The binder, a nanobody, covered a patch of bacterial holo-[acyl-carrier-protein] synthase made of a helix, the loop after it and neighbouring strands. Glutamate, arginine and lysine side chains lay there alongside nonpolar surface and accessible backbone. All structures and binding effects described here were computed, and none was measured.

Target sequence: MIFGIGVDLVKIPRIAAALGRFGERFKNKVFTPQEIAYCDGNSQSANNYALRFAAKEAFSKALGVGLRRHGIRWRDVEVVPTSLGRPEVRVSGRAAELCETAEIKGMFVSLTDEGDFGIAVVVLER

Starting nanobody: QVQLQESGGGLVQAGGSLRLSCAASGNLSRLNLVGWYRQAPGKERELVASIVSNIKTNYADSVKGRFTISRDNAKNTVYLQMNSLKPEDTAVYYCAASSIYLLGPSAGRPENYDYWGQGTQVTVSS

Numbering is sequential along each chain and follows no antibody scheme. At the start, CDR3 supplied most of the interface. Its Y101 paired backbone to backbone with target V91, lay against helix residues A96, C99 and E100, and hydrogen-bonded to the backbone of target I104. Each round modified the incumbent, the best design so far, and was compared with it.

Round 1 made the replacement S106H in CDR3, and the design ranked far lower. The serine had hydrogen-bonded to target E88, while the variant could not be placed reliably. An imidazole ring may have been too bulky to stand in for the small hydroxyl.

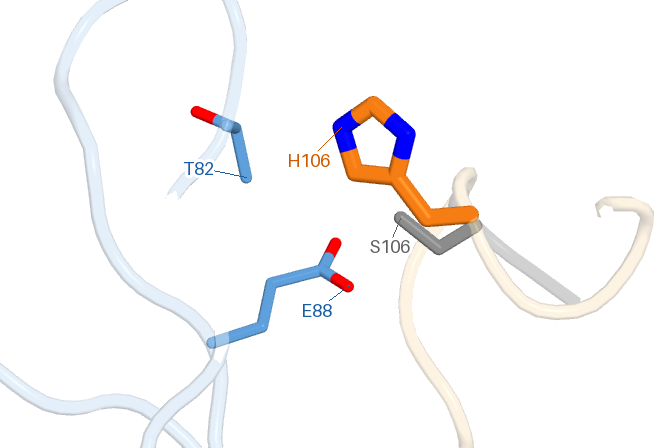
S106H is shown near target T82 and E88, with the old side chain gray, the new one orange and target residues blue. Dashes in these pictures mark polar contacts in a single prediction; the text goes by what most predictions agree on, which may be fewer bonds.

Round 2 combined I100L and G104Y in CDR3, and the modelled interface deteriorated. Binder I100 had rested against target R90, and G104 had grazed target E88. No dependable pose emerged, so altered branching at one site could not be separated from added bulk at the other.

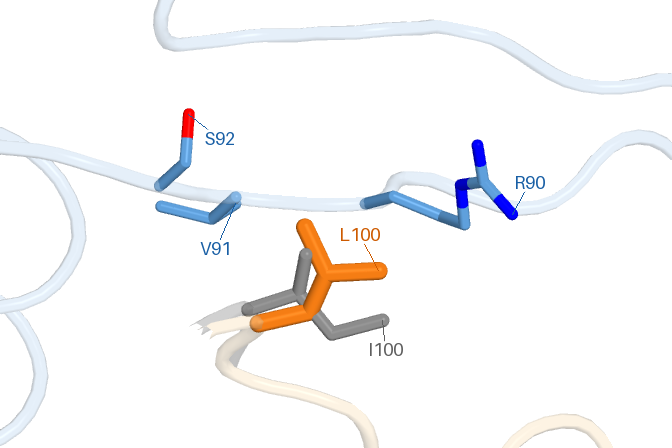
I100L is shown with target R90, V91 and S92.

In round 3, I55Y in CDR2 and N112W in CDR3 gave a design far inferior by the score. The isoleucine had lain against target E100, E103 and K105, and the asparagine had hydrogen-bonded to target R90. Either aromatic replacement might have crowded its site, but the new pose was too uncertain to tell.

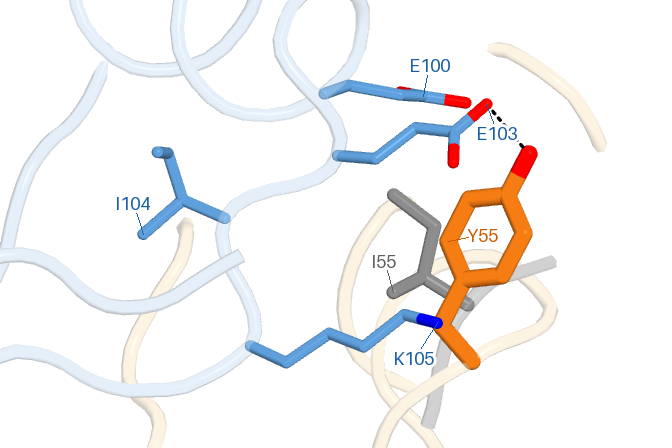
I55Y is shown with target E100, E103, I104 and K105.

Round 4 tried L103N in CDR3, which ranked far lower. The leucine had covered the target stretch from I104 to M107, and with asparagine the binder found no well-defined position. A polar amide was probably a poor substitute for hydrocarbon, since it is costly to remove from water without new hydrogen-bond partners.

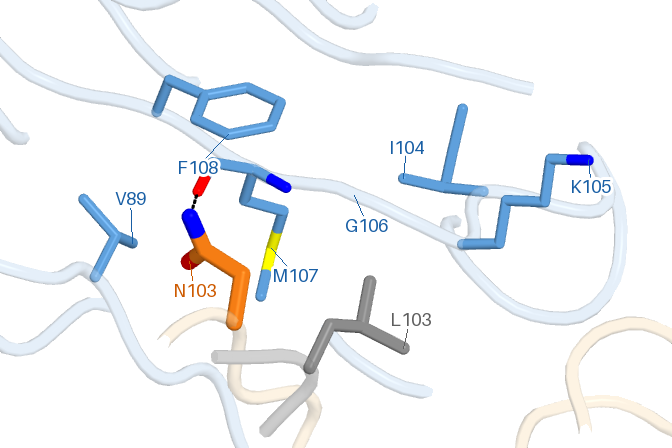
L103N is shown with target V89 and I104 through F108.

With S53Y in CDR2, round 5 saw the modelled interface deteriorate sharply. The serine had sat against target E100 and hydrogen-bonded to it. The variant's placement was unresolved, though a large ring plausibly needed more room than the helix allowed.

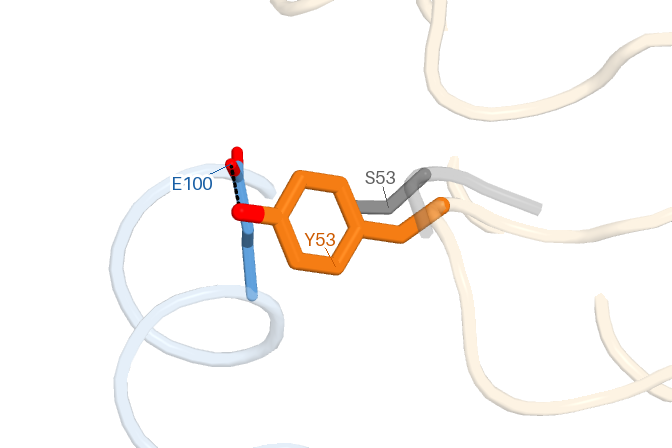
S53Y is shown beside target E100.

Round 6 paired L102H with L103E in CDR3 and ranked far lower. Binder L102 had leaned on target R90, and L103 on target I104 through M107. The new contacts could not be trusted. The result fitted a need for nonpolar character at binder position 103, although the histidine may have contributed.

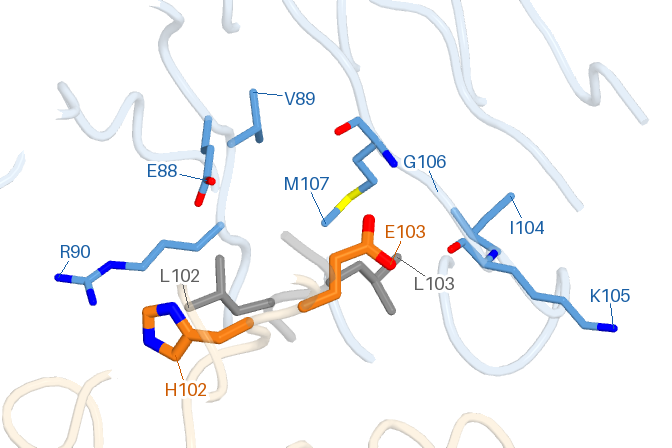
L102H and L103E, laid onto the earlier design's pose, are shown with target E88 through R90 and I104 through M107.

Round 7 introduced R30K in CDR1 and A107I in CDR3, and the modelled interface improved. Neither position touched the target steadily before or after, but binder P105 now settled against target E88. An indirect effect on loop shape was possible, and the contacts did not reveal which replacement mattered. Both passed into the new incumbent.

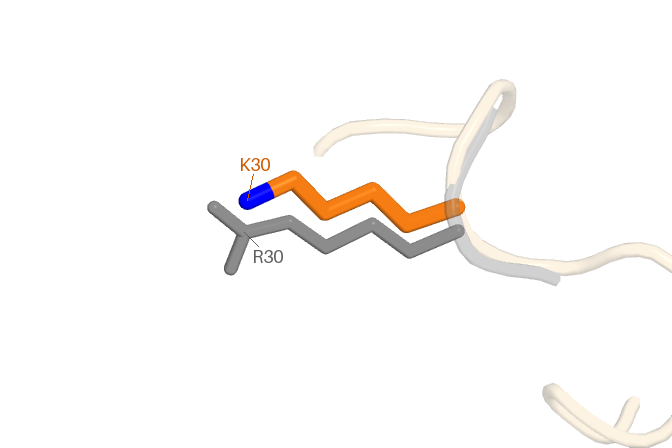
R30K is shown with no target residue near enough to draw.

Round 8 tested I55Y alone, and the result was far inferior by the score. Tyrosine kept the isoleucine's contacts with target E103 and K105 and added a hydrogen bond to E103. However, neighbouring binder K56 lost its hydrogen bond to the backbone of target K105. The ring may have disturbed how CDR2 sat, at a cost the new bond did not repay.

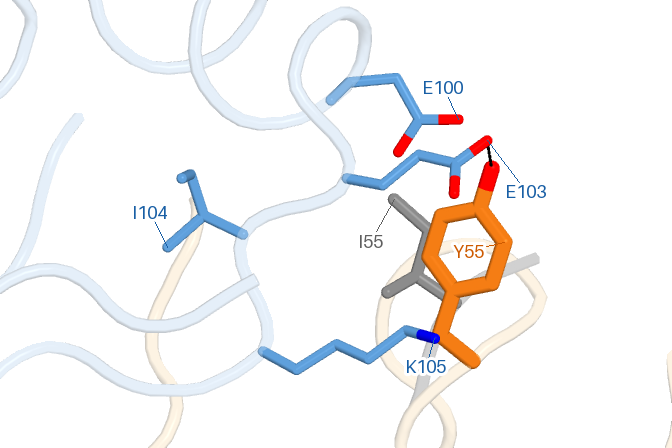
I55Y is shown among target E100, E103, I104 and K105.

The CDR3 replacements I100S and S106G ranked lower in round 9. Serine only brushed target R90 and V91, where isoleucine had packed against R90. Glycine kept a backbone hydrogen bond to target E88 but lacked the side-chain one. Binder L102 and G104 gained contacts with E88 as P105 lost its own, a rearrangement that apparently did not compensate for trimming both side chains.

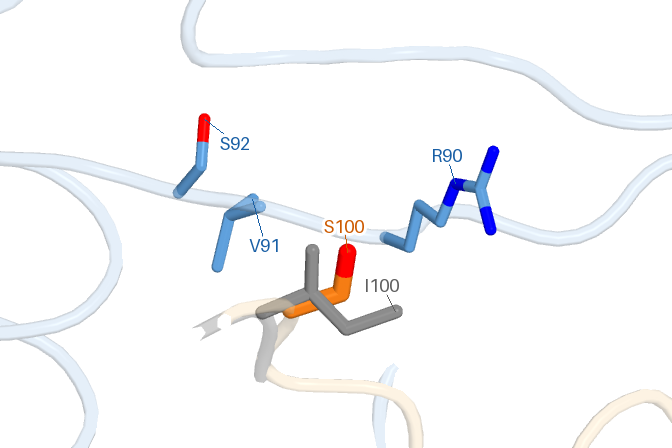
I100S is shown with target R90, V91 and S92.

Round 10 applied S53Y to the current incumbent, and the design ranked far lower. This time the pose was interpretable, and tyrosine, like serine, touched and hydrogen-bonded to target E100. The contacts therefore did not explain the drop, though the strain of accommodating a ring remained plausible.

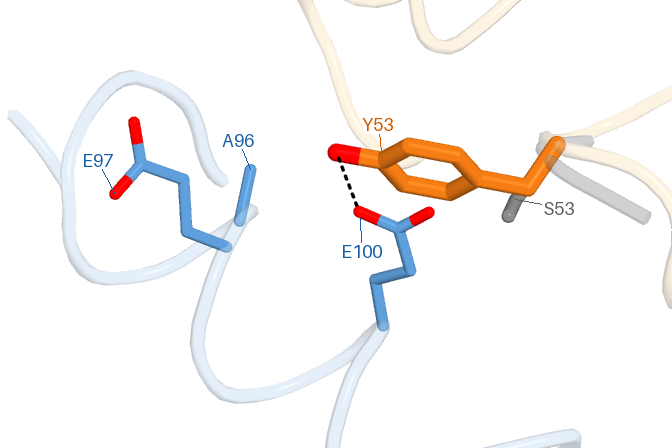
S53Y is shown with target A96, E97 and E100.

Round 11 made L103V, which was superior by the score. Valine no longer reached target I104 but stayed against K105, G106 and M107. Together with the asparagine and glutamate variants, this suggested that nonpolar character mattered more than length, and that a compact, beta-branched side chain suited the strand. V103 was carried forward.

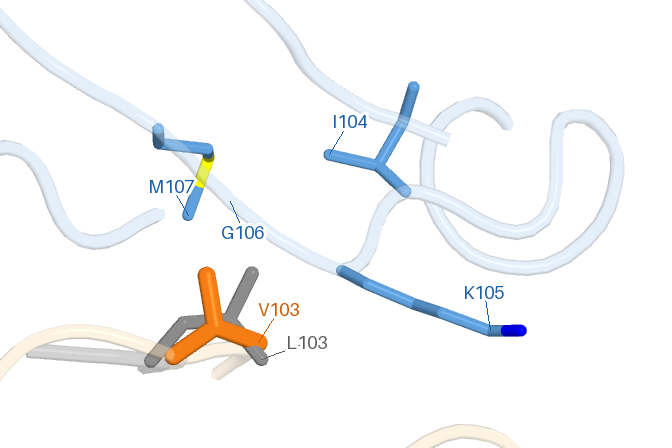
L103V is shown with target I104, K105, G106 and M107.

In round 12, N112T left the ranking essentially unchanged. The hydrogen bond to target R90 gave way to a glancing contact. Binder L102 took over from P105 against target E88, and binder R109 lost a hydrogen bond to the backbone of target P81. Those bonds seemed dispensable here, but the incumbent kept N112.

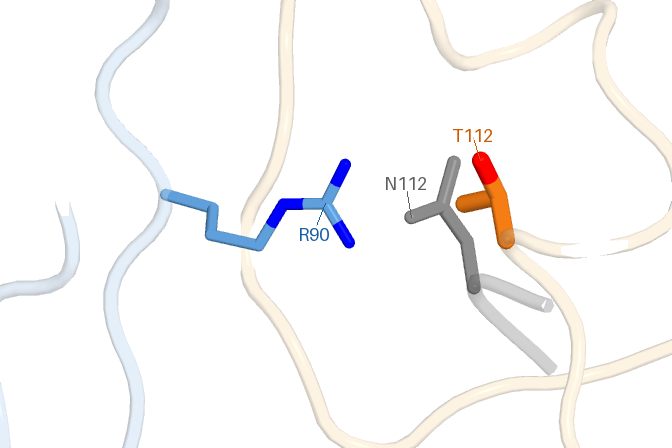
N112T is shown beside target R90.

Round 13 brought N32H to CDR1, and the design ranked higher. Asparagine had scarcely reached target A96 and E100, whereas histidine packed against both. Its larger, flat ring probably filled space over the helix while remaining polar enough for a glutamate neighbour. H32 joined the incumbent.

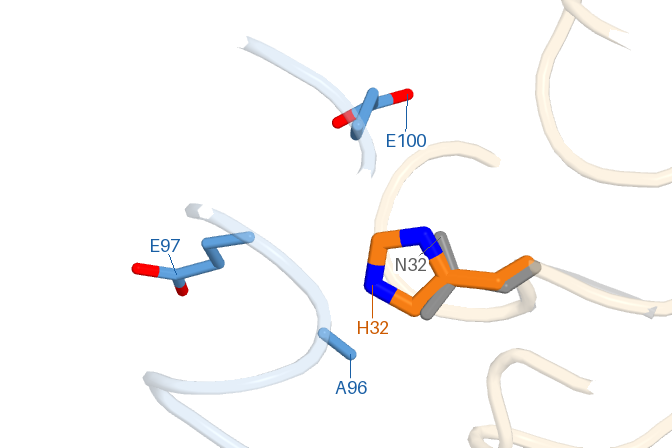
N32H is shown with target A96, E97 and E100.

Round 14 combined S53A and L102M and came out about level. Alanine stayed against target E100 without the hydrogen bond, and methionine lay on target R90 as leucine had. Binder H32 gained a hydrogen bond to E100 and a contact with target E97, which may have compensated. Small size thus seemed more important than the hydroxyl at binder position 53. Neither replacement was kept.

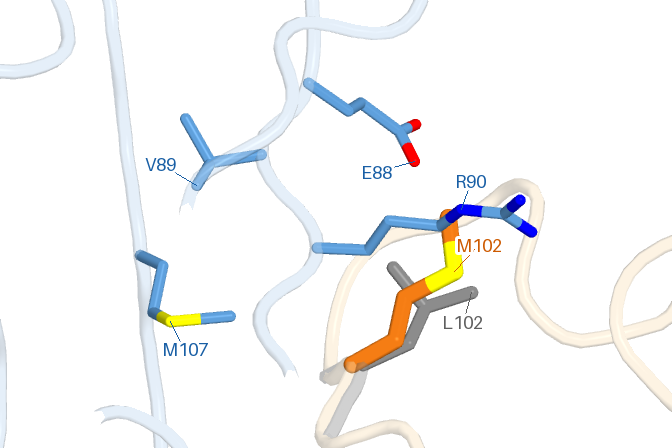
L102M is shown with target E88, V89, R90 and M107.

After I55K and G104Q in round 15, the modelled interface deteriorated greatly. The pose shifted, and lysine made no stable contact where isoleucine had met target E103 and K105. Glutamine formed backbone-to-backbone hydrogen bonds with target K105 and M107, binder P105 met target F108, and binder R109 formed a salt bridge with target E88. Meanwhile, binder H32 and S53 lost their packing on the helix. That loss probably outweighed the gains, though neither replacement could be singled out.

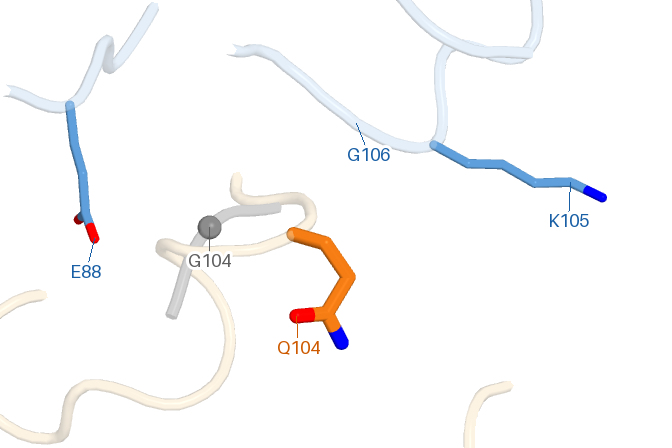
G104Q is shown with target E88, K105 and G106.

Round 16 placed R109P in CDR3, and it was inferior by the score. Arginine had only skimmed target P81, and proline made no lasting contact. Binder Y101 gained packing with target M107, while binder K56 lost packing with target K105. Because proline restricts the backbone, a change in loop shape was a possible cause.

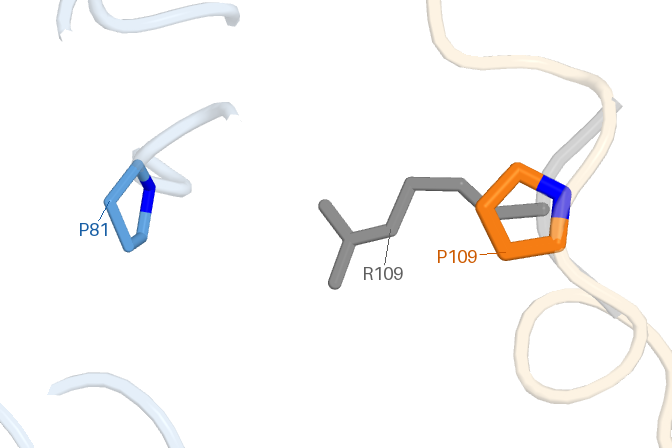
R109P is shown with target P81.

Round 17 changed adjacent CDR2 residues with I55Q and K56W, and the pair ranked lower. Glutamine hydrogen-bonded to target E103 but gave up the isoleucine's contact with K105. Tryptophan spread over target E103 through K105 and bonded to the backbone of I104, whereas lysine had touched K105 and bonded to its backbone. Binder H32 also reached target E97. As in round 8, the decline accompanied loss of the bond to the K105 backbone, which suggested a role for it without proving one.

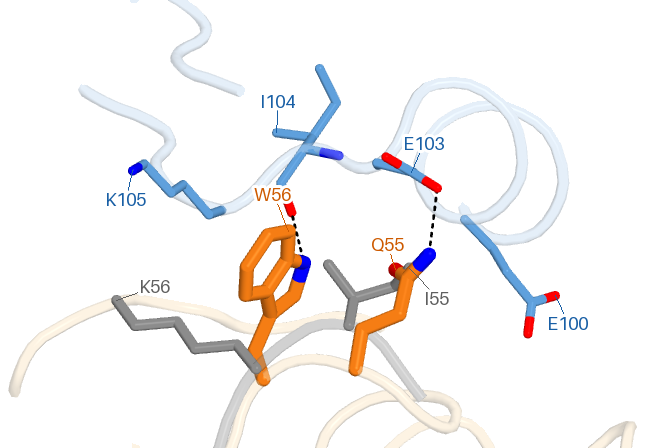
I55Q and K56W are shown with target E100, E103, I104 and K105.

Round 18 joined Y101F with G104S in CDR3, and the modelled interface deteriorated. Phenylalanine preserved the ring's packing and the backbone pairing with target V91 but, lacking a hydroxyl, lost the bond to the backbone of target I104. Serine touched and hydrogen-bonded to target E88, which glycine had hardly met. Binder S106 also lost its backbone bond to E88, and binder K56 its packing on target K105. The missing hydroxyl was a plausible cause, but it was never tested alone.

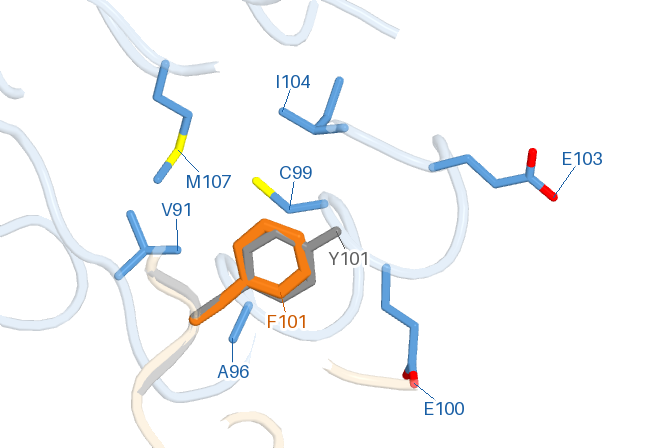
Y101F is shown with target V91, A96, C99, E100 and I104.

The best design overall was the incumbent from round 13, carrying R30K, N32H, L103V and A107I. It ranked far higher than the start, and its interface was predicted with confidence.

Final nanobody: QVQLQESGGGLVQAGGSLRLSCAASGNLSKLHLVGWYRQAPGKERELVASIVSNIKTNYADSVKGRFTISRDNAKNTVYLQMNSLKPEDTAVYYCAASSIYLVGPSIGRPENYDYWGQGTQVTVSS

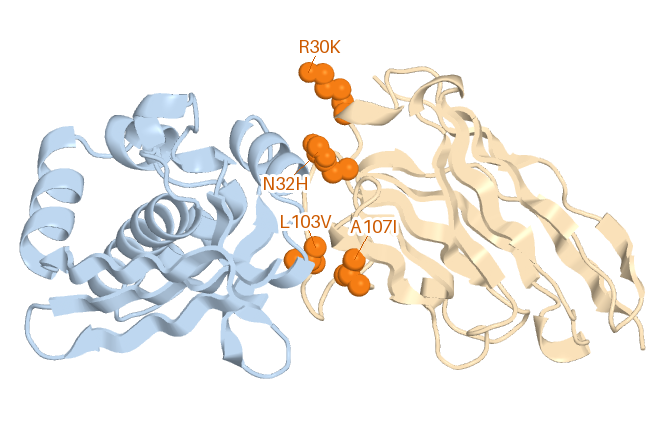
The whole final complex is shown with the target pale blue, the binder pale orange and side chains that differ from the start as orange spheres.

Against this target, the predictions favored a binder that covered both the helix and the strands. Binder Y101 lay at the centre, with its ring against the helix and hydrogen bonds to the backbones of target V91 and I104. Around it they favored a compact nonpolar residue at binder position 103, histidine at 32 over target A96 and E100, and a small side chain at 53. Binder I55 and K56 were best left in place beside target E103 and K105. The preferred design also kept nonpolar I100 and L102 against target R90 and a small hydrogen-bond donor, S106, at target E88. Binder K30 and I107 helped when introduced together, without steady contact, and position 112 tolerated threonine.

The predictions disfavored bulky rings at binder positions 53, 55 and 106, polar side chains at 103 and proline at 109. Every design that replaced binder G104 also ranked lower, though each carried a second replacement. New hydrogen bonds or salt bridges did not improve predicted binding when they came at the expense of the helix packing or the bond to the backbone of target K105.